The target is UPF0147 protein PF0239 from Pyrococcus furiosus.

Target sequence: MIVEVVVMTNIEERINQIIQVLREQVVQDTAVPRNIRRAAEQAIEALQNKEKEPAVRAADAIAILEEISEDPNMPLHTRTIIWEVLGALEQIK

Starting antibody Fv, with heavy (H:) and light (L:) chains each numbered sequentially: VH: EVQLVQSGAEVKKPGESLKISCKGSGYSFTDYLIGWVRQMPGKGLEWMGIIAPLNSKTRYSPSFQGQVTISADKSITTAYLQWSSLKASDTAMYYCAREDKLGNYDYWGQGTLVTVSS VL: DIVMTQTPLSSPVTLGQPASISCRSSQSLLDSNGYNLLSWLQQRPGQPPRLLIYDATNRASGVPDRFSGSGAGTDFTLKISRVEAEDVGVYYCMQLFDGSDTFGGGTKVEIK

A model of the two together, with the target as the first chain:
């Protein structure tokens, strides 16, 4: 029980950190095309859906972000951020 | 509810500076972007630019780049549009609008009429 | 910049009859996710603009169902199935595809 609570708290903290990166570095970057900013918002919403397990939330967010991962209009810095976020999400299992 | 309340009408002379405001309320100000739109008398709408109040990043229309400054003060939930030297051709109605999470302008301010004449 | 061309410039309509407004863009507004990044705005006399339609076909909250949007790519249409007195005003299409938003020139709807 105590160990399980601590593990769930750490997972939720990792999800919140990913949400913060997406919000601050993608959604709020006016140089990023609207479709990519919209996808980041949708990924944030998926990650915040407390009715689902963390792994399911992460999988939903991965699916959303992968749809825009090859967009040719994505700035190089943003592409790096999206790849790092995808890597972090894959570790939430 | 969500409101964008703009500063009052302005009557200025060419060469004067001006800063007009757009105060947001009823929502988390830093969660949404604020755009500015010009409407010259009897004319259509023109997008001027947009700001992310969280980090003050801006993007301007090529037609307005270098002509105006868009800024925000998130501590008082206010965005600004500013001219260092007004021209008679700046006479227009100016609107602020909030960009929703889908990228559309869902709430609009009431407008600020700026009149620049000798 | 993406050029947005609206027709007609003016649409006088008998009360209760349909109105149709066309918008054409100089390039496709279809994004990599399959959304057409085109909105329709209404500006009643003396009022700020109001969002009517987003993503070409979706009505914004509180917009009556007599308003409908259609089209894709470069050709878009706003229809009002039965024009009411409160529908008088200027209607704009707006592209949101690139980082430099642009509007159509507007279509004035008025009761004849």
């Amino acid at each position: 029980m105590i160990v399980e609570v601590v593990v769930m708290t750490n997972i939720e903290e990792r999800i919140n950190q990913i949400i913060q990166v997406l919000r601050e570095q993608v959604v709020q970057d006016t140089a990023v095309p609207r479709n990519i900013r919209r996808a980041a918002e949708q990924a944030i919403e998926a990650l915040q859906n407390k009715e689902k397990e963390p792994a399911v939330r992460a999988a939903d967010a991965i699916a959303i972000l992968e749809e825009i991962s090859e967009d040719p209009n994505m700035p190089l810095h943003t592409r790096t951020i999206i790849w790092e976020v995808l890597g972090a999400l894959e570790q939430i299992k | 509810e969500v409101q964008l309340v703009q500063s009052g009408a302005e009557v200025k002379k060419p060469g004067e500076s001006l800063k007009i405001s757009c105060k947001g309320s009823g929502y988390s100000f830093t969660d949404y972007l604020i755009g500015w739109v010009r409407q010259m008398p009897g004319k259509g709408l023109e997008w001027m630019g947009i700001i992310a109040p969280l980090n003050s990043k801006t993007r301007y229309s090529p037609s307005f780049q270098g002509q105006v400054t868009i800024s925000a003060d998130k501590s008082i939930t206010t965005a600004y549009l500013q001219w260092s030297s007004l021209k008679a051709s700046d006479t227009a109605m100016y609107y602020c609008a909030r960009e929703d999470k889908l990228g559309n302008y869902d709430y609009w301010g009431q407008g600020t009429l700026v009149t620049v004449s000798s | 910049d993406i050029v947005m061309t609206q027709t007609p410039l003016s649409s006088p309509v008998t009360l209760g009859q349909p109105a149709s407004i066309s918008c054409r863009s100089s390039q496709s507004l279809l994004d990599s996710n399959g959304y057409n990044l085109l909105s329709w705005l209404q500006q009643r006399p003396g009022q700020p603009p109001r969002l009517l339609i987003y993503d070409a076909t979706n009505r914004a909250s509180g917009v009556p169902d007599r308003f409908s949007g259609s089209g894709a790519g470069t050709d878009f249409t706003l229809k009002i199935s039965r024009v009411e007195a409160e529908d008088v005003g200027v209607y704009y299409c707006m592209q949101l595809f690139d980082g430099s938003d642009t509007f159509g020139g507007g279509t004035k709807v008025e009761i004849k």

All structures and binding effects described here come from prediction, and none from measurement.

## Trial 1: H:Lys101

H:Lys101→Leu in CDR-H3 ranks far worse than the starting design, which remains the current lead. Leucine still rests against target Glu41 but cannot form lysine's salt bridge. Elsewhere, H:Arg59 moves close to target Arg34 and Arg37, so charge repulsion may contribute to the loss.

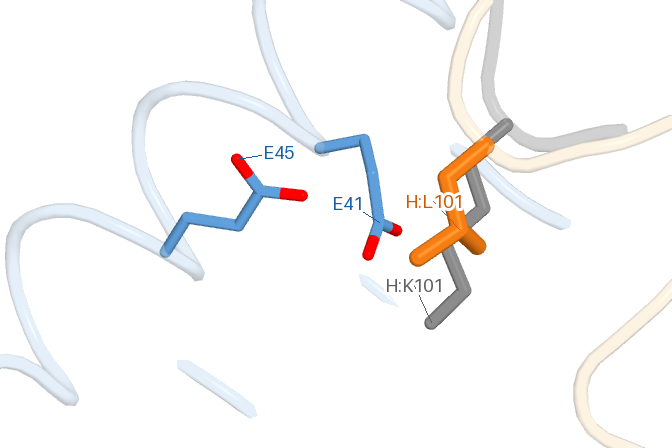
H:Lys101→Leu beside Glu41 and Glu45, with the old side chain gray, the new one orange and target residues blue. Each close-up shows one of several predicted models, with close polar atoms joined by dashes; only those that persist from model to model count as bonds in the text.

## Trial 2: H:Leu54 and L:Leu96

H:Leu54→Thr in CDR-H2 and L:Leu96→Glu in CDR-L3 leave predicted binding about the same. Threonine keeps the packing against target Gln28. The glutamate forms salt bridges with target Arg34 and Arg37, but H:Glu99 loses its own to Arg34, suggesting that the acids partly replace one another. Neither edit is kept.

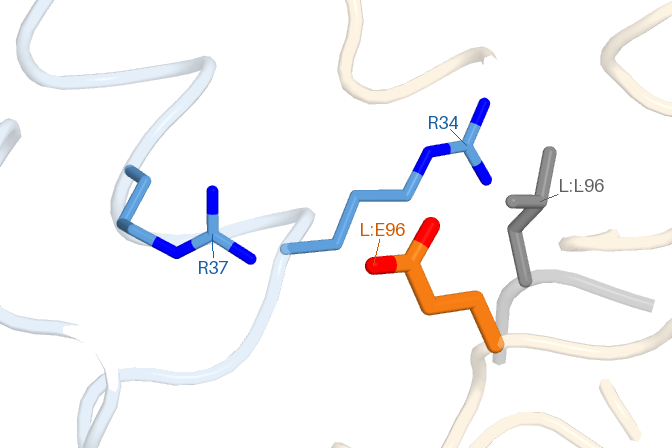
L:Leu96→Glu with target Arg34 and Arg37.

## Trial 3: H:Asn55 and L:Leu37

The pair H:Asn55→His in CDR-H2 and L:Leu37→Gln in CDR-L1 is computed to be neutral and is set aside. Histidine trades a hydrogen bond to the target's Gln28 backbone for packing against Glu24. Glutamine, like the leucine before it, only grazes the target.

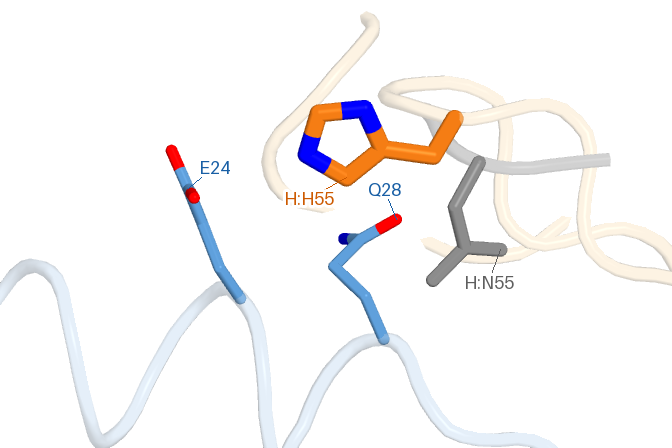
H:Asn55→His with target Glu24 and Gln28.

## Trial 4: H:Asp31

H:Asp31→Glu in CDR-H1 ranks level with the current lead and is not adopted. Either acid only brushes target Gln28 and Glu41, and the extra length finds no new partner.

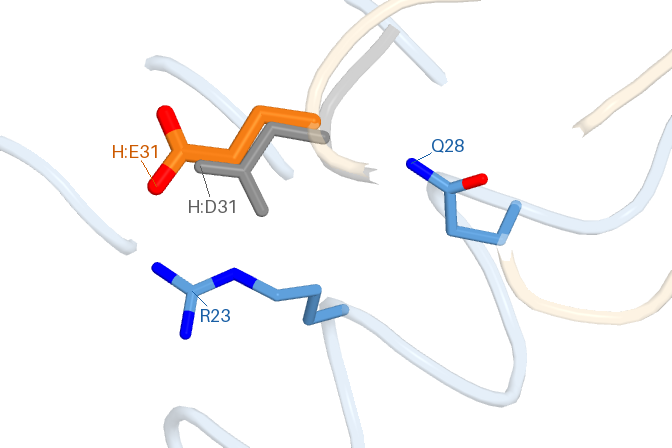
H:Asp31→Glu near target Arg23 and Gln28.

## Trial 5: H:Ile50

With H:Ile50→Tyr in CDR-H2, predicted binding is weaker, and isoleucine stays. Tyrosine preserves the packing against target Thr30 and adds hydrogen bonds to its backbone and to Arg37. However, target Arg34 loses its hydrogen bond with H:Tyr105 and its salt bridge with L:Asp101. The bulkier ring may disturb more than it adds.

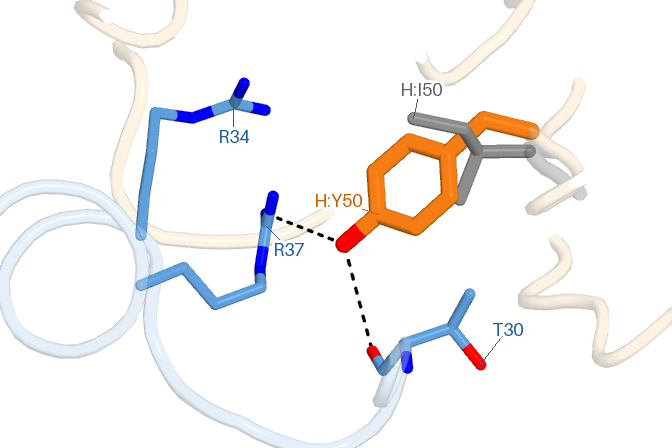
H:Ile50→Tyr with target Thr30, Arg34 and Arg37.

## Trial 6: L:Leu37

L:Leu37→Val makes little difference to the ranking and is dropped. The shorter side chain gives up a glancing contact with target Arg38. L:Tyr35 picks up target Arg38 and Gln42 while CDR-H3 loses hydrogen bonds to Arg34 and Arg38, changes that plausibly cancel.

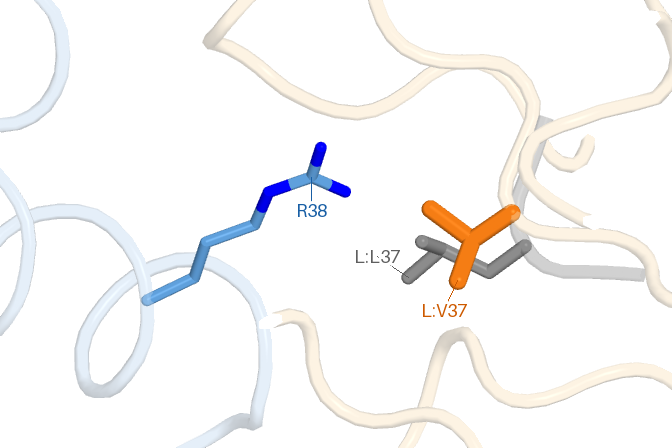
L:Leu37→Val near target Arg38.

## Trial 7: L:Asp55

L:Asp55→Trp in CDR-L2 is about as likely to bind as the current lead, by the model, and is not kept. A salt bridge to target Arg38 gives way to packing by the indole ring. L:Asp31 now pairs with that arginine, which may make up for the lost charge.

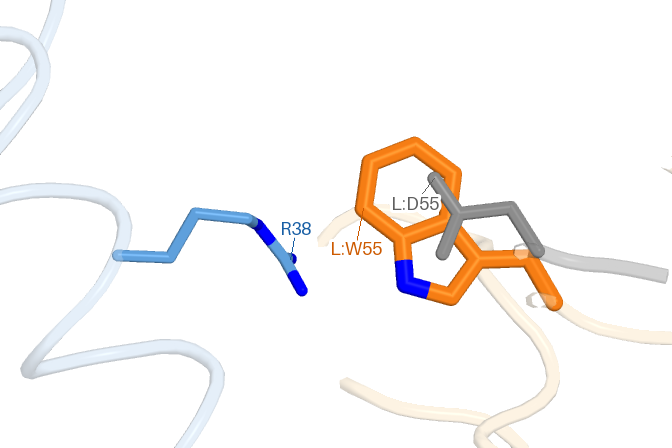
L:Asp55→Trp beside target Arg38.

## Trial 8: H:Leu33 and H:Lys101

Combining H:Leu33→Met in CDR-H1 with H:Lys101→Leu ranks better, and this design becomes the current lead. Where H:Leu33 only skims the surface, the longer, flexible methionine settles against target Gln28, Thr30 and Arg37. H:Leu101 again contacts target Glu41 without a salt bridge. Because that edit alone ranks far worse in trial 1, the gain appears to depend on methionine.

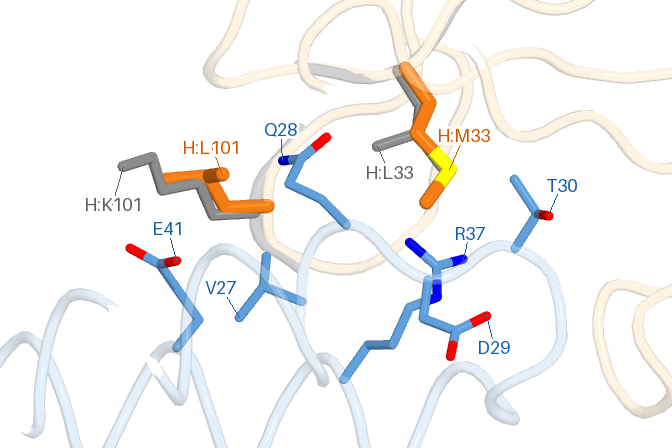
H:Leu33→Met and H:Lys101→Leu with target Val27 through Thr30, Arg37 and Glu41.

## Trial 9: H:Arg59 and H:Leu102

H:Arg59→His in CDR-H2 with H:Leu102→Trp in CDR-H3 is computed to be unfavorable, so both are discarded. Tryptophan extends leucine's contact with target Arg38 to Glu41, Gln42 and Glu45. Histidine, though, hardly reaches target Thr30, where arginine packs, and H:Ala52 and H:Leu54 also lose contacts. Loosening CDR-H2 may outweigh the added surface, but the edits are not tested separately.

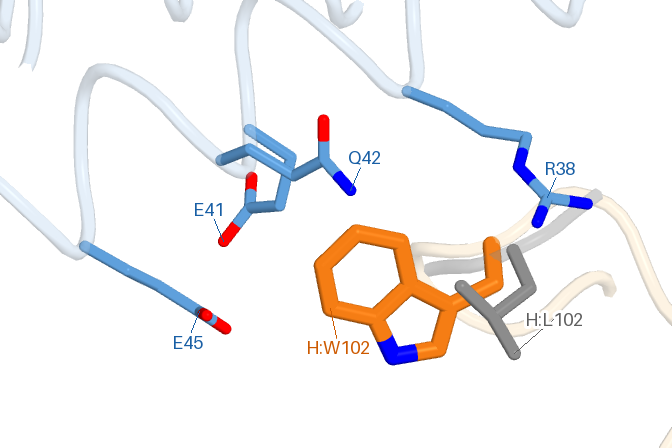
H:Leu102→Trp with target Arg38, Glu41, Gln42 and Glu45.

## Trial 10: L:Asp31 and L:Ala56

Predicted binding is stronger with L:Asp31→Ala in CDR-L1 and L:Ala56→Gly in CDR-L2, and both enter the current lead. L:Ala31 retains the packing against target Asn35, while neither L:Ala56 nor L:Gly56 makes a lasting target contact. Nearby, L:Asn33 gains a hydrogen bond to the target's Asn35 backbone and packs against Glu67. CDR-L1 may therefore seat more closely, though either edit could be responsible.

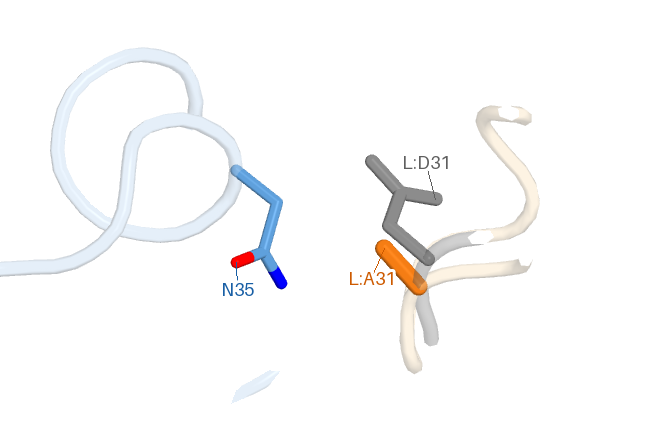
L:Asp31→Ala beside target Asn35.

## Trial 11: H:Thr58

H:Thr58→Ile in CDR-H2 ranks about the same, leaving the current lead in place. The position loses its backbone hydrogen bond to target Thr30. New packing by H:Leu54 and H:Lys57, against target Glu24 and Asp29 respectively, may compensate.

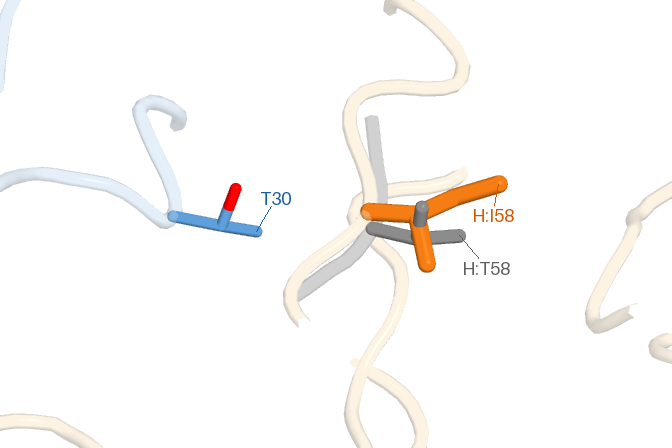
H:Thr58→Ile near target Thr30.

## Trial 12: H:Arg59 and L:Asp101

H:Arg59→Ser together with L:Asp101→Tyr in CDR-L3 is far less likely to bind, by the model, and is rejected. Serine replaces packing against target Thr30 with hydrogen bonds. Tyrosine lies against target Arg34 and hydrogen-bonds to it, but the salt bridge disappears, as do that arginine's bonds with H:Gly103 and H:Tyr105. Disruption around Arg34 is a plausible cause, although removing H:Arg59 may also matter.

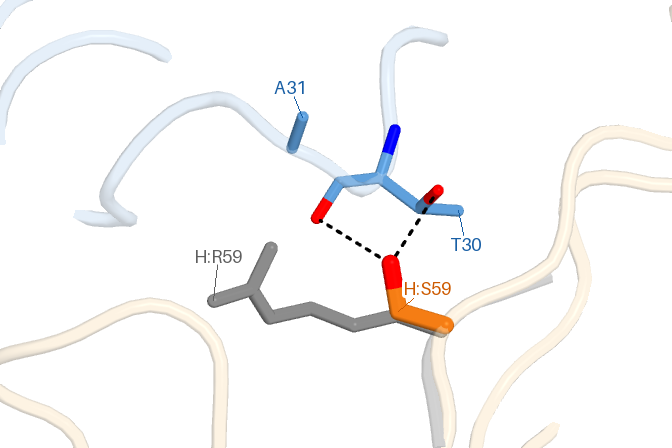
H:Arg59→Ser with target Thr30 and Ala31.

## Trial 13: H:Leu101 and L:Asn33

The reversion H:Leu101→Lys, paired with L:Asn33→Ile in CDR-L1, ranks slightly worse and is not carried forward. Lysine restores the salt bridge to target Glu41. Isoleucine packs against target Asn35 and Arg38 but forfeits asparagine's hydrogen bonds to Asn35 and its contacts with Glu67 and Ile68. L:Tyr35 loses contacts too, so the CDR-L1 losses may outweigh any benefit from lysine.

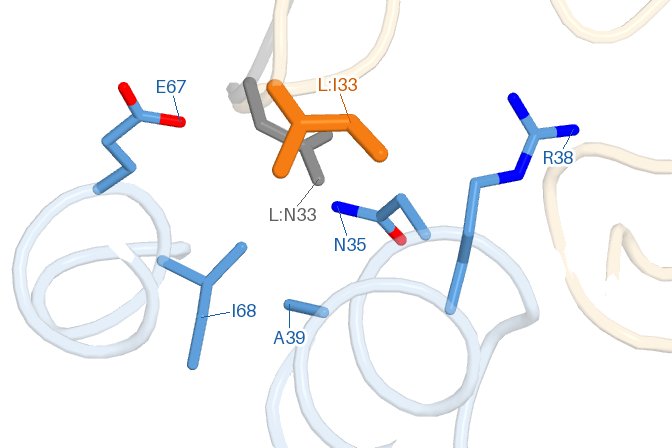
L:Asn33→Ile with target Asn35, Arg38, Glu67 and Ile68.

## Trial 14: L:Gly99

L:Gly99→Leu in CDR-L3 is computed to be slightly favorable and joins the current lead. Glycine makes only marginal contact with target Arg34, whereas leucine covers Ala31, Val32 and Pro33 in the adjoining target loop. Burying this nonpolar patch without losing other interactions likely explains the modest gain. H:Arg59 also adds a hydrogen bond to the target's Thr30 backbone.

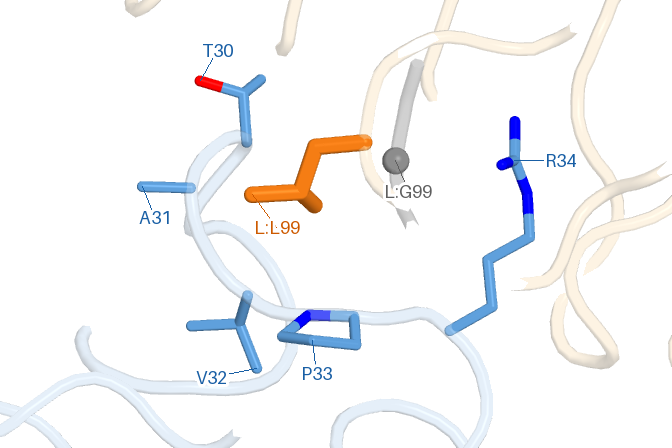
L:Gly99→Leu with target Thr30 through Arg34.

## Trial 15: L:Ser32

Predicted binding is essentially unchanged by L:Ser32→Lys in CDR-L1, and serine stays. Lysine still lies against target Asp71 but forms no salt bridge, and serine's hydrogen bonds to Asn35 and Asp71 are lost. Added heavy-chain packing may offset this, though the contacts give no clear explanation.

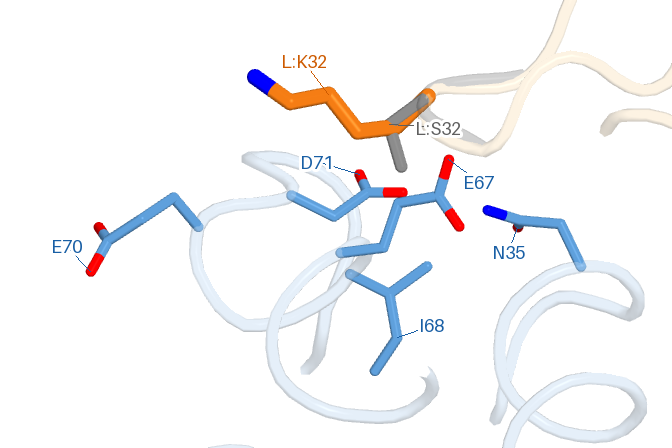
L:Ser32→Lys with target Asn35, Glu67, Glu70 and Asp71.

## Trial 16: H:Met33 and H:Gly103

H:Met33→Tyr with H:Gly103→Met in CDR-H3 ranks on a par with the current lead, and neither is retained. Tyrosine keeps methionine's packing and adds hydrogen bonds to target Arg37 and the backbones of Val27 and Asp29. H:Met103 loses glycine's backbone bond to target Arg34 and finds no stable partner. A gain at one site could be masking a loss at the other.

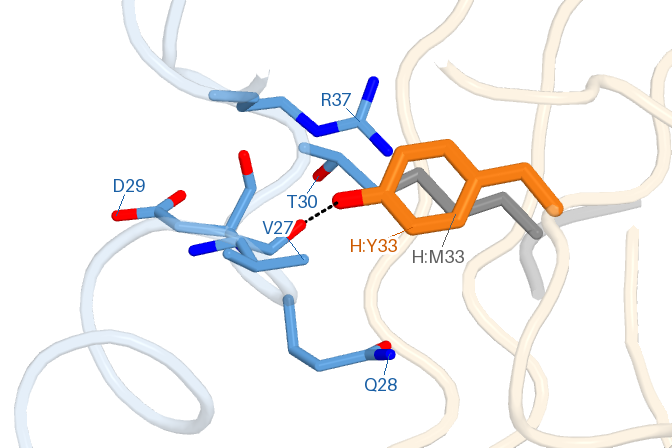
H:Met33→Tyr with target Val27 through Thr30 and Arg37.

## The resulting design

The best design is the one from trial 14, carrying H:Leu33→Met, H:Lys101→Leu, L:Asp31→Ala, L:Ala56→Gly and L:Gly99→Leu. It ranks far better than the start, and its interface is predicted with confidence.

Final sequence: VH: EVQLVQSGAEVKKPGESLKISCKGSGYSFTDYMIGWVRQMPGKGLEWMGIIAPLNSKTRYSPSFQGQVTISADKSITTAYLQWSSLKASDTAMYYCAREDLLGNYDYWGQGTLVTVSS VL: DIVMTQTPLSSPVTLGQPASISCRSSQSLLASNGYNLLSWLQQRPGQPPRLLIYDGTNRASGVPDRFSGSGAGTDFTLKISRVEAEDVGVYYCMQLFDLSDTFGGGTKVEIK

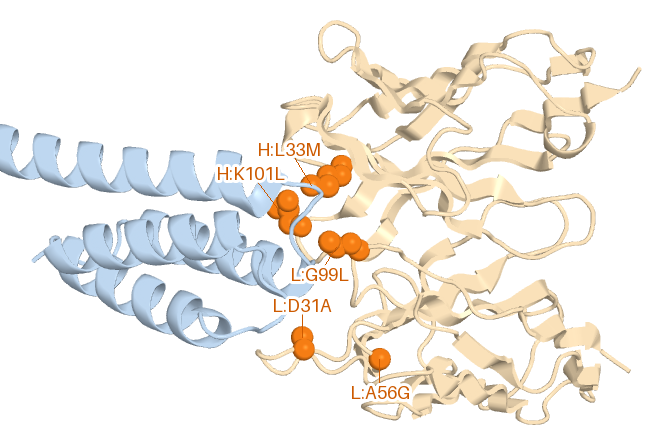
The final complex, with the target pale blue, the binder pale orange and side chains that differ from the start as orange spheres.

## What this target wants

The predictions favor acids and hydrogen-bond partners around the target's helical arginines. H:Glu99 pairs with Arg34 and Arg37, while L:Asp101, H:Tyr105 and the H:Gly103 backbone also hold Arg34. An extra acid there shows no evident benefit. Target Arg38, contacted by H:Leu102 and L:Tyr35, tolerates an aromatic replacement for L:Asp55, at least while L:Asp31 is available to supply the charge.

Around this charged core, the predictions favor close packing: flexible H:Met33 against target Gln28, Thr30 and Arg37, H:Ile50 and the long H:Arg59 against Thr30, and hydrophobic L:Leu99 over Ala31 to Pro33. At target Asn35, they favor small L:Ala31, tested only with L:Gly56, beside polar L:Asn33.

Changes to avoid, by the model, are tyrosine in place of H:Ile50, H:Leu101 without H:Met33, and the paired edits that shorten H:Arg59 while making H:Leu102 or L:Asp101 aromatic. Added contacts look most promising when they leave the existing hold on target Thr30 and Arg34 largely intact.